Side-chain replacements in a nanobody against CopC

Target, copper resistance protein CopC from Marinomonas sp. (possibly one domain of it): MMSQAERVEMHFKAPVKLVSLKVVPEGGAPLPLSIDRSAPATEHIMVKLPQLTPNNYTVHWKAMGTDGHMMNGSYGFMQH

Starting binder, a 119-residue nanobody: EVQLVESGGGLVQPGGSLRLSCAASGRISGIKDMGWFRQAPGQEREFVALINVKLGLADYSDSAKGRFTISRDNAKNTVYLQMNSLKPEDTGVYFCAAIIKDGPSNTYWGQGTQVTVSS

Computed backbone of the complex, before any changes:
Amino acid sequence: MMSQAERVEMHFKAPVKLVSLKVVPEGGAPLPLSIDRSAPATEHIMVKLPQLTPNNYTVHWKAMGTDGHMMNGSYGFMQH
Amino acid sequence: EVQLVESGGGLVQPGGSLRLSCAASGRISGIKDMGWFRQAPGQEREFVALINVKLGLADYSDSAKGRFTISRDNAKNTVYLQMNSLKPEDTGVYFCAAIIKDGPSNTYWGQGTQVTVSS
């Protein structure tokens, strides 16, 4: 547990539904992830990750607010 | 500005197929992704499928996976949704969406095309 990334967590100022989440290792293909789209809109999104190999990873996300407004972003992290 | 025009909706029996089209025009050079959302009466708009314009990578909702296929014709700036094995729960208005990278995150929507799956 100590240095293993186990999930992606995102916090939003208003409730959203996650549309797309891709976690991409440097030099590799997006990881297989399951997104629970049946959940109601929420301000806190959490998605479990499979066991990661050591690498740099980029997270790409898209979400939709209850008003239909889309938002997207990306960020990186390193798994040792 | 981006204008999106959907077509291909209609009435079909359960198990049938439809192919939706969405043509983009205007200031299309900034479009990052194109795709489809749907809305049934009394429900929130829900994600169906999305395709990255540059890489061609597609993402599908759980309900669409295995039955629907999104594709894009870059020369015509048109995205398609091939819908097979249609079920009554697929009934709704299908909206084309274009997601833009310029400035704050922006999405353009089409007018919608009605899909009705009923015996």

The site lies mostly on the target's β-strands. Binder D33 forms a salt bridge with target K62, and binder D59 with target K22 and R37. The binder's framework F37 and F47 together cover target V19, R37, M64 and M70, while CDR3 reaches target K62, M70 and N72.

All structures and outcomes here are model predictions, not experimental results. Numbering is sequential along each chain and follows no antibody scheme. Replacements are always in the binder, and each mutant is built on and compared with the baseline, the best design so far.

Mutant 1. D33S/L50F/D59M/T107D. In the baseline, D33 and L50 contact target K62, D59 engages target S20, K22 and R37, and T107 rests on target M70. With these replacements, binding is predicted to weaken sharply. No reliable pose emerges. Losing the salt bridges of both aspartates is a plausible cause, though the four changes cannot be separated.

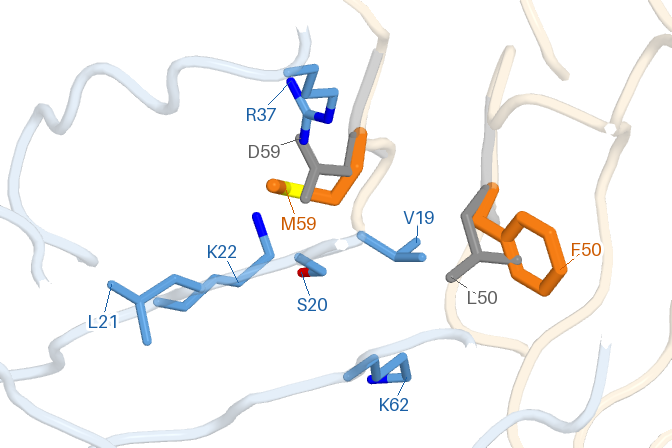
D59M and L50F laid onto the baseline pose near target K22, R37 and K62, with old side chains gray, new ones orange and target residues blue. Each close-up shows one of several predicted models, with close polar atoms joined by dashes; some don't hold up in repeat predictions, and the text doesn't count them.

Mutant 2. A58L/D59L/T107E. A58 grazes target K22, D59 pairs with target K22 and R37, and T107 touches target M70. The mutant is expected to associate far less readily than the baseline. Its placement is uncertain, but leucine at 59 can neither pair with basic residues nor hydrogen-bond to target S20, which may contribute.

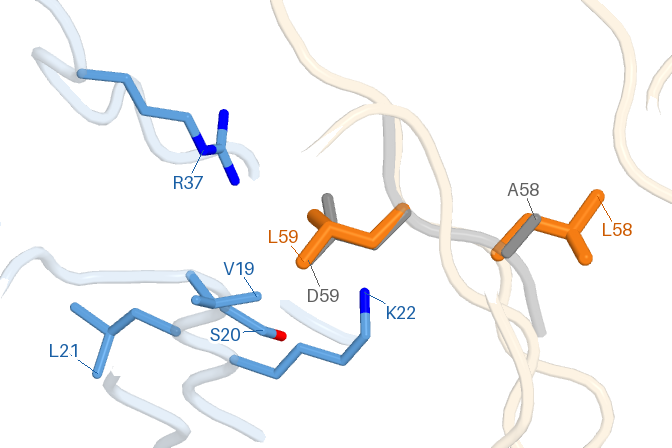
D59L and A58L laid onto the baseline pose beside target S20, K22 and R37.

Mutant 3. D33L/L50F/A58K/D59I. D33 and L50 meet target K62, while A58 and D59 sit by target K22. Predicted affinity declines steeply, and the model settles on no pose. Removing two acids and adding a lysine probably suits this basic surface poorly.

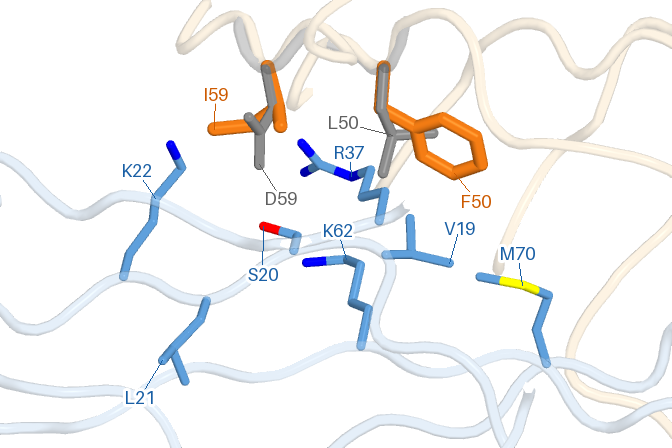
D59I and L50F superimposed on the baseline pose with target K22, R37 and K62.

Mutant 4. D33N/L50H/S105N/T107I. D33 and L50 lie against target K62, S105 hydrogen-bonds to target N72, and T107 contacts target M70. The computed effect on binding is a large reduction, with no dependable structure to inspect. Asparagine keeps the shape of D33 without its charge, so the lost salt bridge is one suspect.

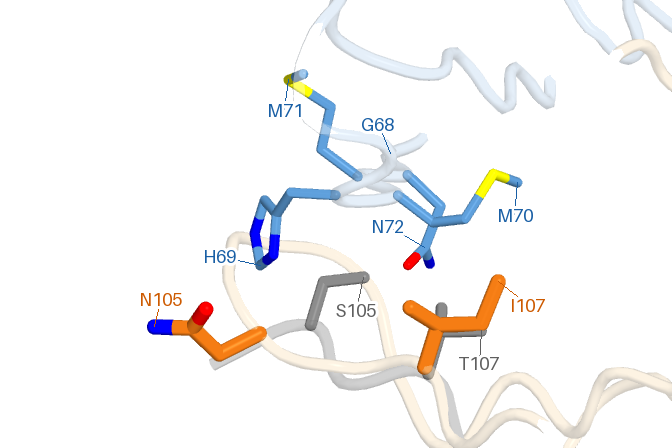
S105N and T107I laid onto the baseline pose near target H69, M70 and N72.

Mutant 5. D102P/P104A/T107D. Of these CDR3 residues, only T107 has a steady contact, with target M70. The binder's modelled hold on the target is stronger, and this becomes the baseline. D107 hydrogen-bonds to target H69 and the backbone of target M70, and packs against both residues. P102 meets target N72, and binder I99 gains contact with target M70. The new hydrogen bonds likely help, and proline may steady the loop. Mutant 1 also carries T107D, so that replacement does not guarantee a gain.

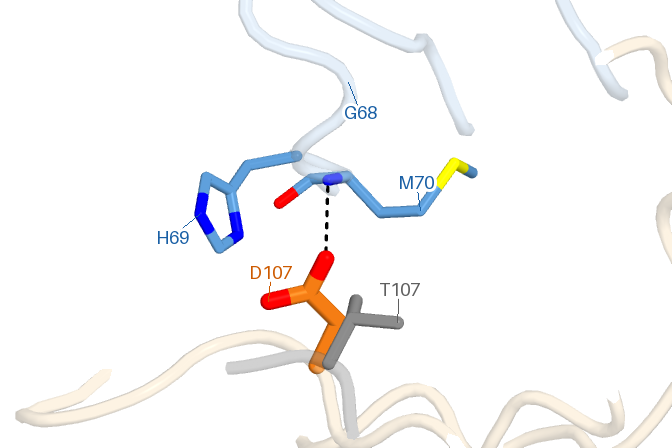
T107D beside target G68, H69 and M70.

Mutant 6. L50K/L57I/I99L/P102E. L50 touches target K62, L57 target P30, I99 target K62, M70 and N72, and P102 target N72. Once these are replaced, binding is expected to weaken greatly. No pose is trustworthy, but a lysine at 50 could be repelled by target K62.

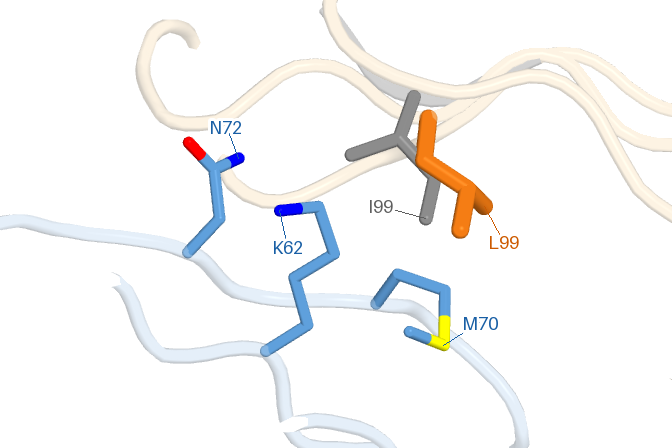
I99L superimposed on the baseline pose with target K62, M70 and N72.

Mutant 7. L55G/I99L/P102V/D107S. L55 has no steady partner, I99 and P102 share target N72, and D107 bonds to target H69 and M70. The mutant is predicted to associate less readily than the baseline. L99 retains target K62 and M70 but loses N72, V102 shifts to target G73, and S107 merely rests on target M70. Serine is probably too short to reproduce the aspartate's hydrogen bonds.

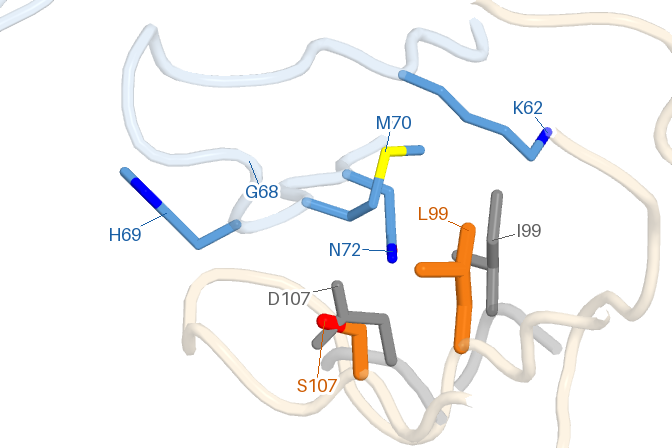
D107S and I99L with target K62, H69, M70 and N72.

Mutant 8. I99Y/K101R/P102T/N106M. I99 lies against target K62, M70 and N72. P102 also contacts target N72, which K101 and N106 only brush. Computed affinity falls a long way, and no convincing pose is found. Tyrosine may be too bulky at 99, though there are no contacts to confirm this.

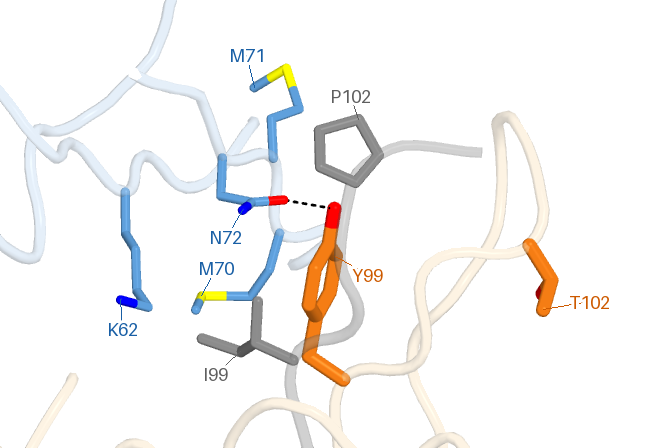
I99Y and P102T near target K62, M70 and N72.

Mutant 9. K32D/I99L/I100L/D107I. K32 and the backbone of I100 hydrogen-bond to target N72, I99 spans target K62, M70 and N72, and D107 bonds to target H69 and M70. The predicted effect is a reduction in binding. The nanobody adopts a different pose: D32 pairs with target K22, the L100 backbone bonds to target K62, and L99 and I107 reach target V19. These contacts apparently do not make up for the lost arrangement around D107.

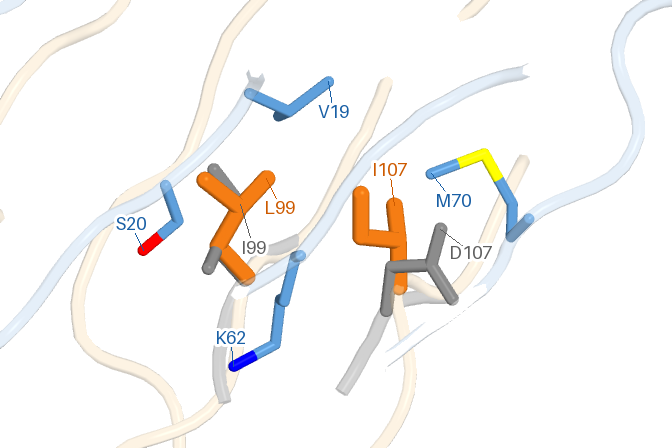
D107I and I99L near target V19, K62 and M70, with the old binder laid onto the new pose.

Mutant 10. L50N/P102I. L50 sits against target K62 and P102 against target N72. The binder's computed hold is much weaker, and its position is unresolved. Leucine may be needed against the aliphatic stem of the lysine, or proline may be needed to shape CDR3.

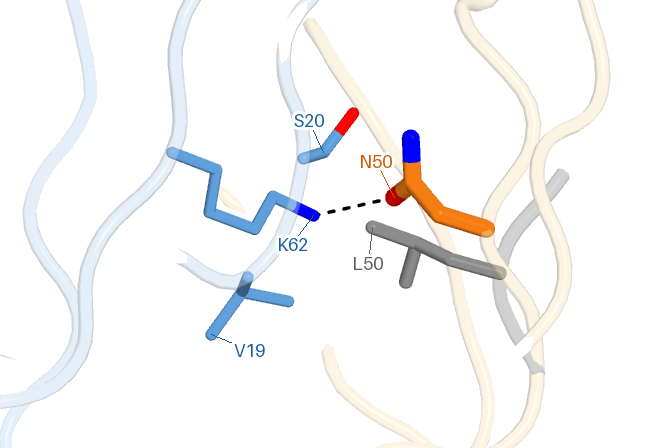
L50N beside target V19, S20 and K62.

Mutant 11. L57A/A58W. In CDR2, L57 contacts target P30 and A58 just reaches target K22. With this pair, binding is predicted to strengthen, and the mutant becomes the baseline. W58 lies against target K22 and H60 and makes a backbone hydrogen bond to K22. Binder D59 adds packing with target S20 and K22, and binder W109 with target M64. The broad indole ring plausibly outweighs the contacts lost between position 57 and target P30 and between binder I99 and target M70.

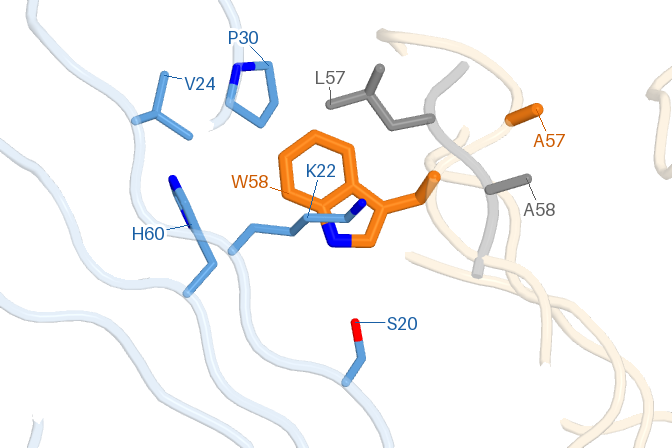
A58W and L57A with target K22, P30 and H60.

Mutant 12. L50D/W58D/D107Y. L50 contacts target K62, W58 covers target K22 and H60, and D107 bonds to target H69 and M70. This mutant is modelled to associate far less readily than the baseline. D50 gains salt bridges to target K22 and K62, but D58 hardly reaches the target, Y107 makes no hydrogen bonds to it, and binder D59 loses its bonds to target S20 and K22. Extra negative charge seems a poor substitute for close fit.

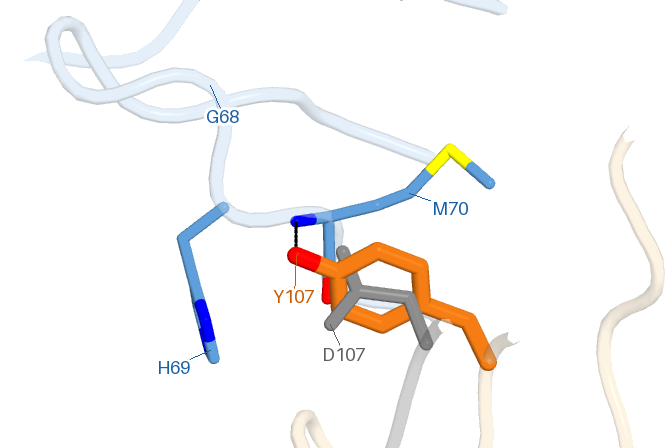
D107Y beside target G68, H69 and M70.

Mutant 13. L50Y/D107E. L50 rests on target K62, and D107 hydrogen-bonds to target H69 and M70. Predicted affinity drops sharply, leaving no reliable pose. Both new side chains are larger, so crowding is a possible cause.

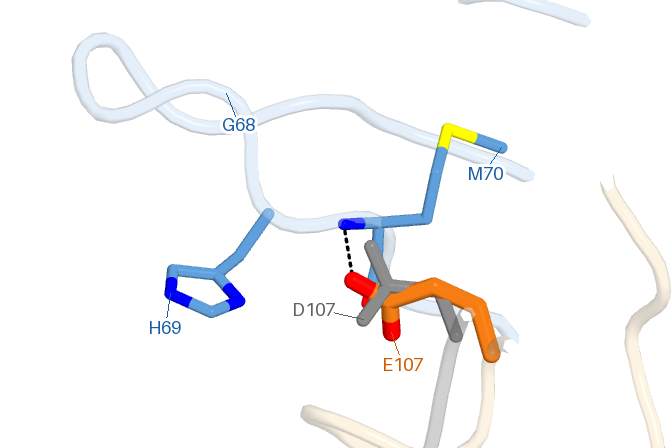
D107E near target G68, H69 and M70.

Mutant 14. W58T/P102N/G103T/D107S. W58 covers target K22 and H60, P102 skims target N72 and G73, G103 shares a backbone hydrogen bond with target N72, and D107 bonds to target H69 and M70. The modelled effect is a large loss of binding. T58 and N102 make only glancing contact, T103 makes no steady contact, and S107 keeps just the packing with target M70. Binder S105 gains a backbone bond to target H69, apparently too little to offset the missing indole and hydrogen bonds.

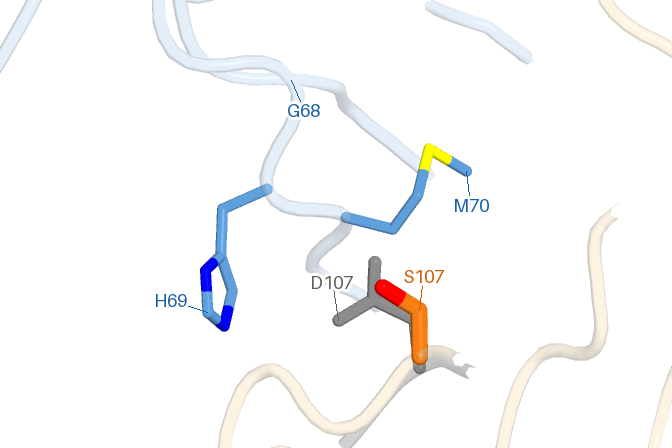
D107S with target G68, H69 and M70.

Mutant 15. W58A/K101G/D107E. W58 lies on target K22 and H60, the K101 backbone bonds to target N72, and D107 bonds to target H69 and M70. The binder's predicted hold is far weaker. G101 and E107 preserve those hydrogen bonds, whereas A58 scarcely meets target K22, and the packing of binder D59 with target K22 and binder W109 with target M64 disappears. Loss of the tryptophan is the likeliest cause, although it is not isolated.

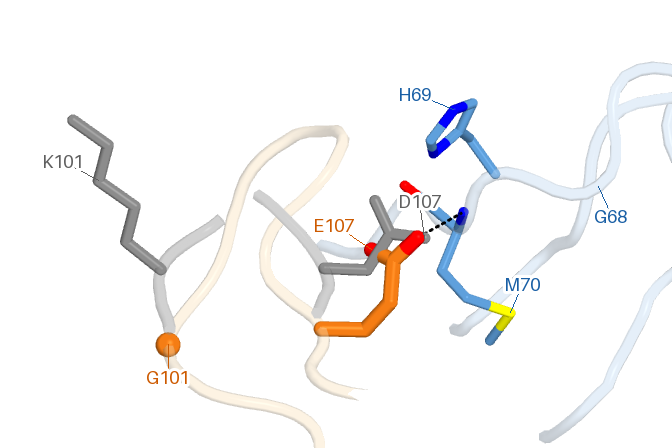
D107E and K101G with target G68, H69 and M70.

Mutant 16. L50R/D59E. L50 touches target K62, and D59 engages target S20, K22 and R37. With both replaced, binding is expected to weaken severely, and the model cannot place the nanobody with confidence. Arginine may repel target K62, and glutamate may be too long for the aspartate's network.

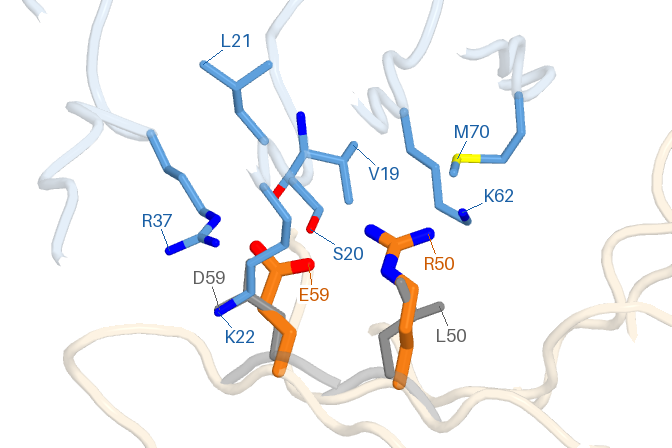
D59E and L50R laid onto the baseline pose near target S20, K22, R37 and K62.

Mutant 17. K32N/L55G/I99L/I100L. In the current baseline, I99 contacts target K62 and the other three have no steady partner. The mutant is predicted to associate more readily and becomes the baseline. L99 touches target K62 and M70, and the L100 backbone bonds to target N72 in place of binder K101. Binder W58 gains a hydrogen bond to target S20 and binder W109 reaches target M70, while binder D59 loses its salt bridge to target K22. Subtle repacking may explain the gain. I99L also appears in mutants 6, 7 and 9, so any benefit seems to depend on context, perhaps on keeping binder L50 and D107.

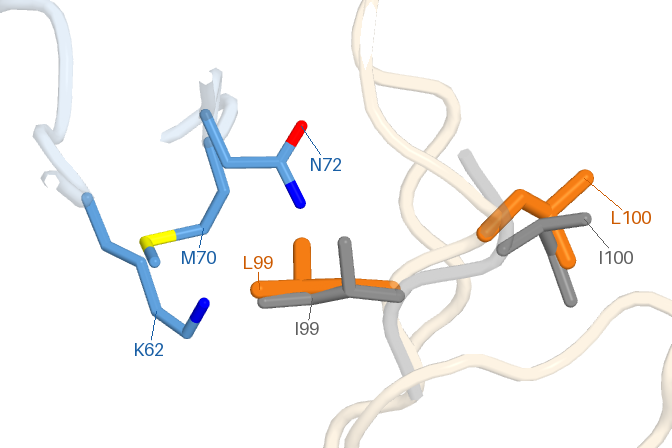
I99L and I100L with target K62, M70 and N72.

Mutant 17 is the best design overall, combining the replacements of mutants 5, 11 and 17. Its interface is modelled with confidence, and its predicted binding is far better than that of the starting nanobody.

Final sequence: EVQLVESGGGLVQPGGSLRLSCAASGRISGINDMGWFRQAPGQEREFVALINVKGGAWDYSDSAKGRFTISRDNAKNTVYLQMNSLKPEDTGVYFCAALLKPGASNDYWGQGTQVTVSS

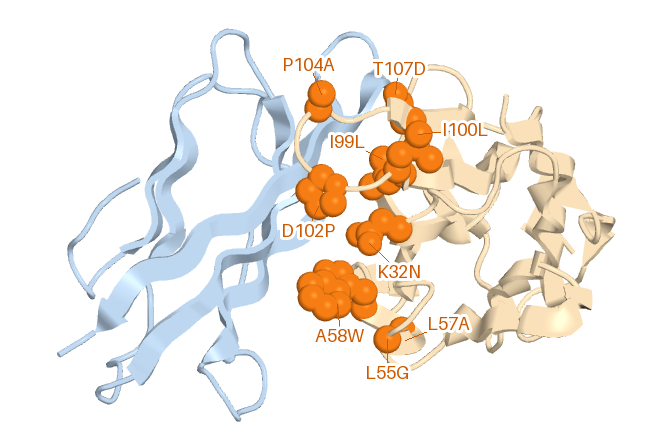
The whole final complex, with the target pale blue, the binder pale orange and side chains that differ from the start as orange spheres.

Against this target, the predictions favor well-placed aspartates among nonpolar side chains. Binder D33 pairs with target K62, D59 with target S20 and R37, and D107 with target H69 and the M70 backbone. A large aromatic at binder position 58 covers target K22 and H60, while leucines at 50 and 99 lie against target K62. In CDR3, P102 and the backbone of L100 meet target N72. The binder's framework F37, F47 and W109 cover target V19, M64 and M70, and its E44 pairs with target K17, though these four positions are never varied.

The predictions disfavor removing the three aspartates, shrinking W58, or putting a charged, polar or aromatic residue at binder position 50. Added salt bridges do not appear to compensate for lost packing and hydrogen bonds. Because every mutant carries several replacements, each of these preferences is an inference from combinations.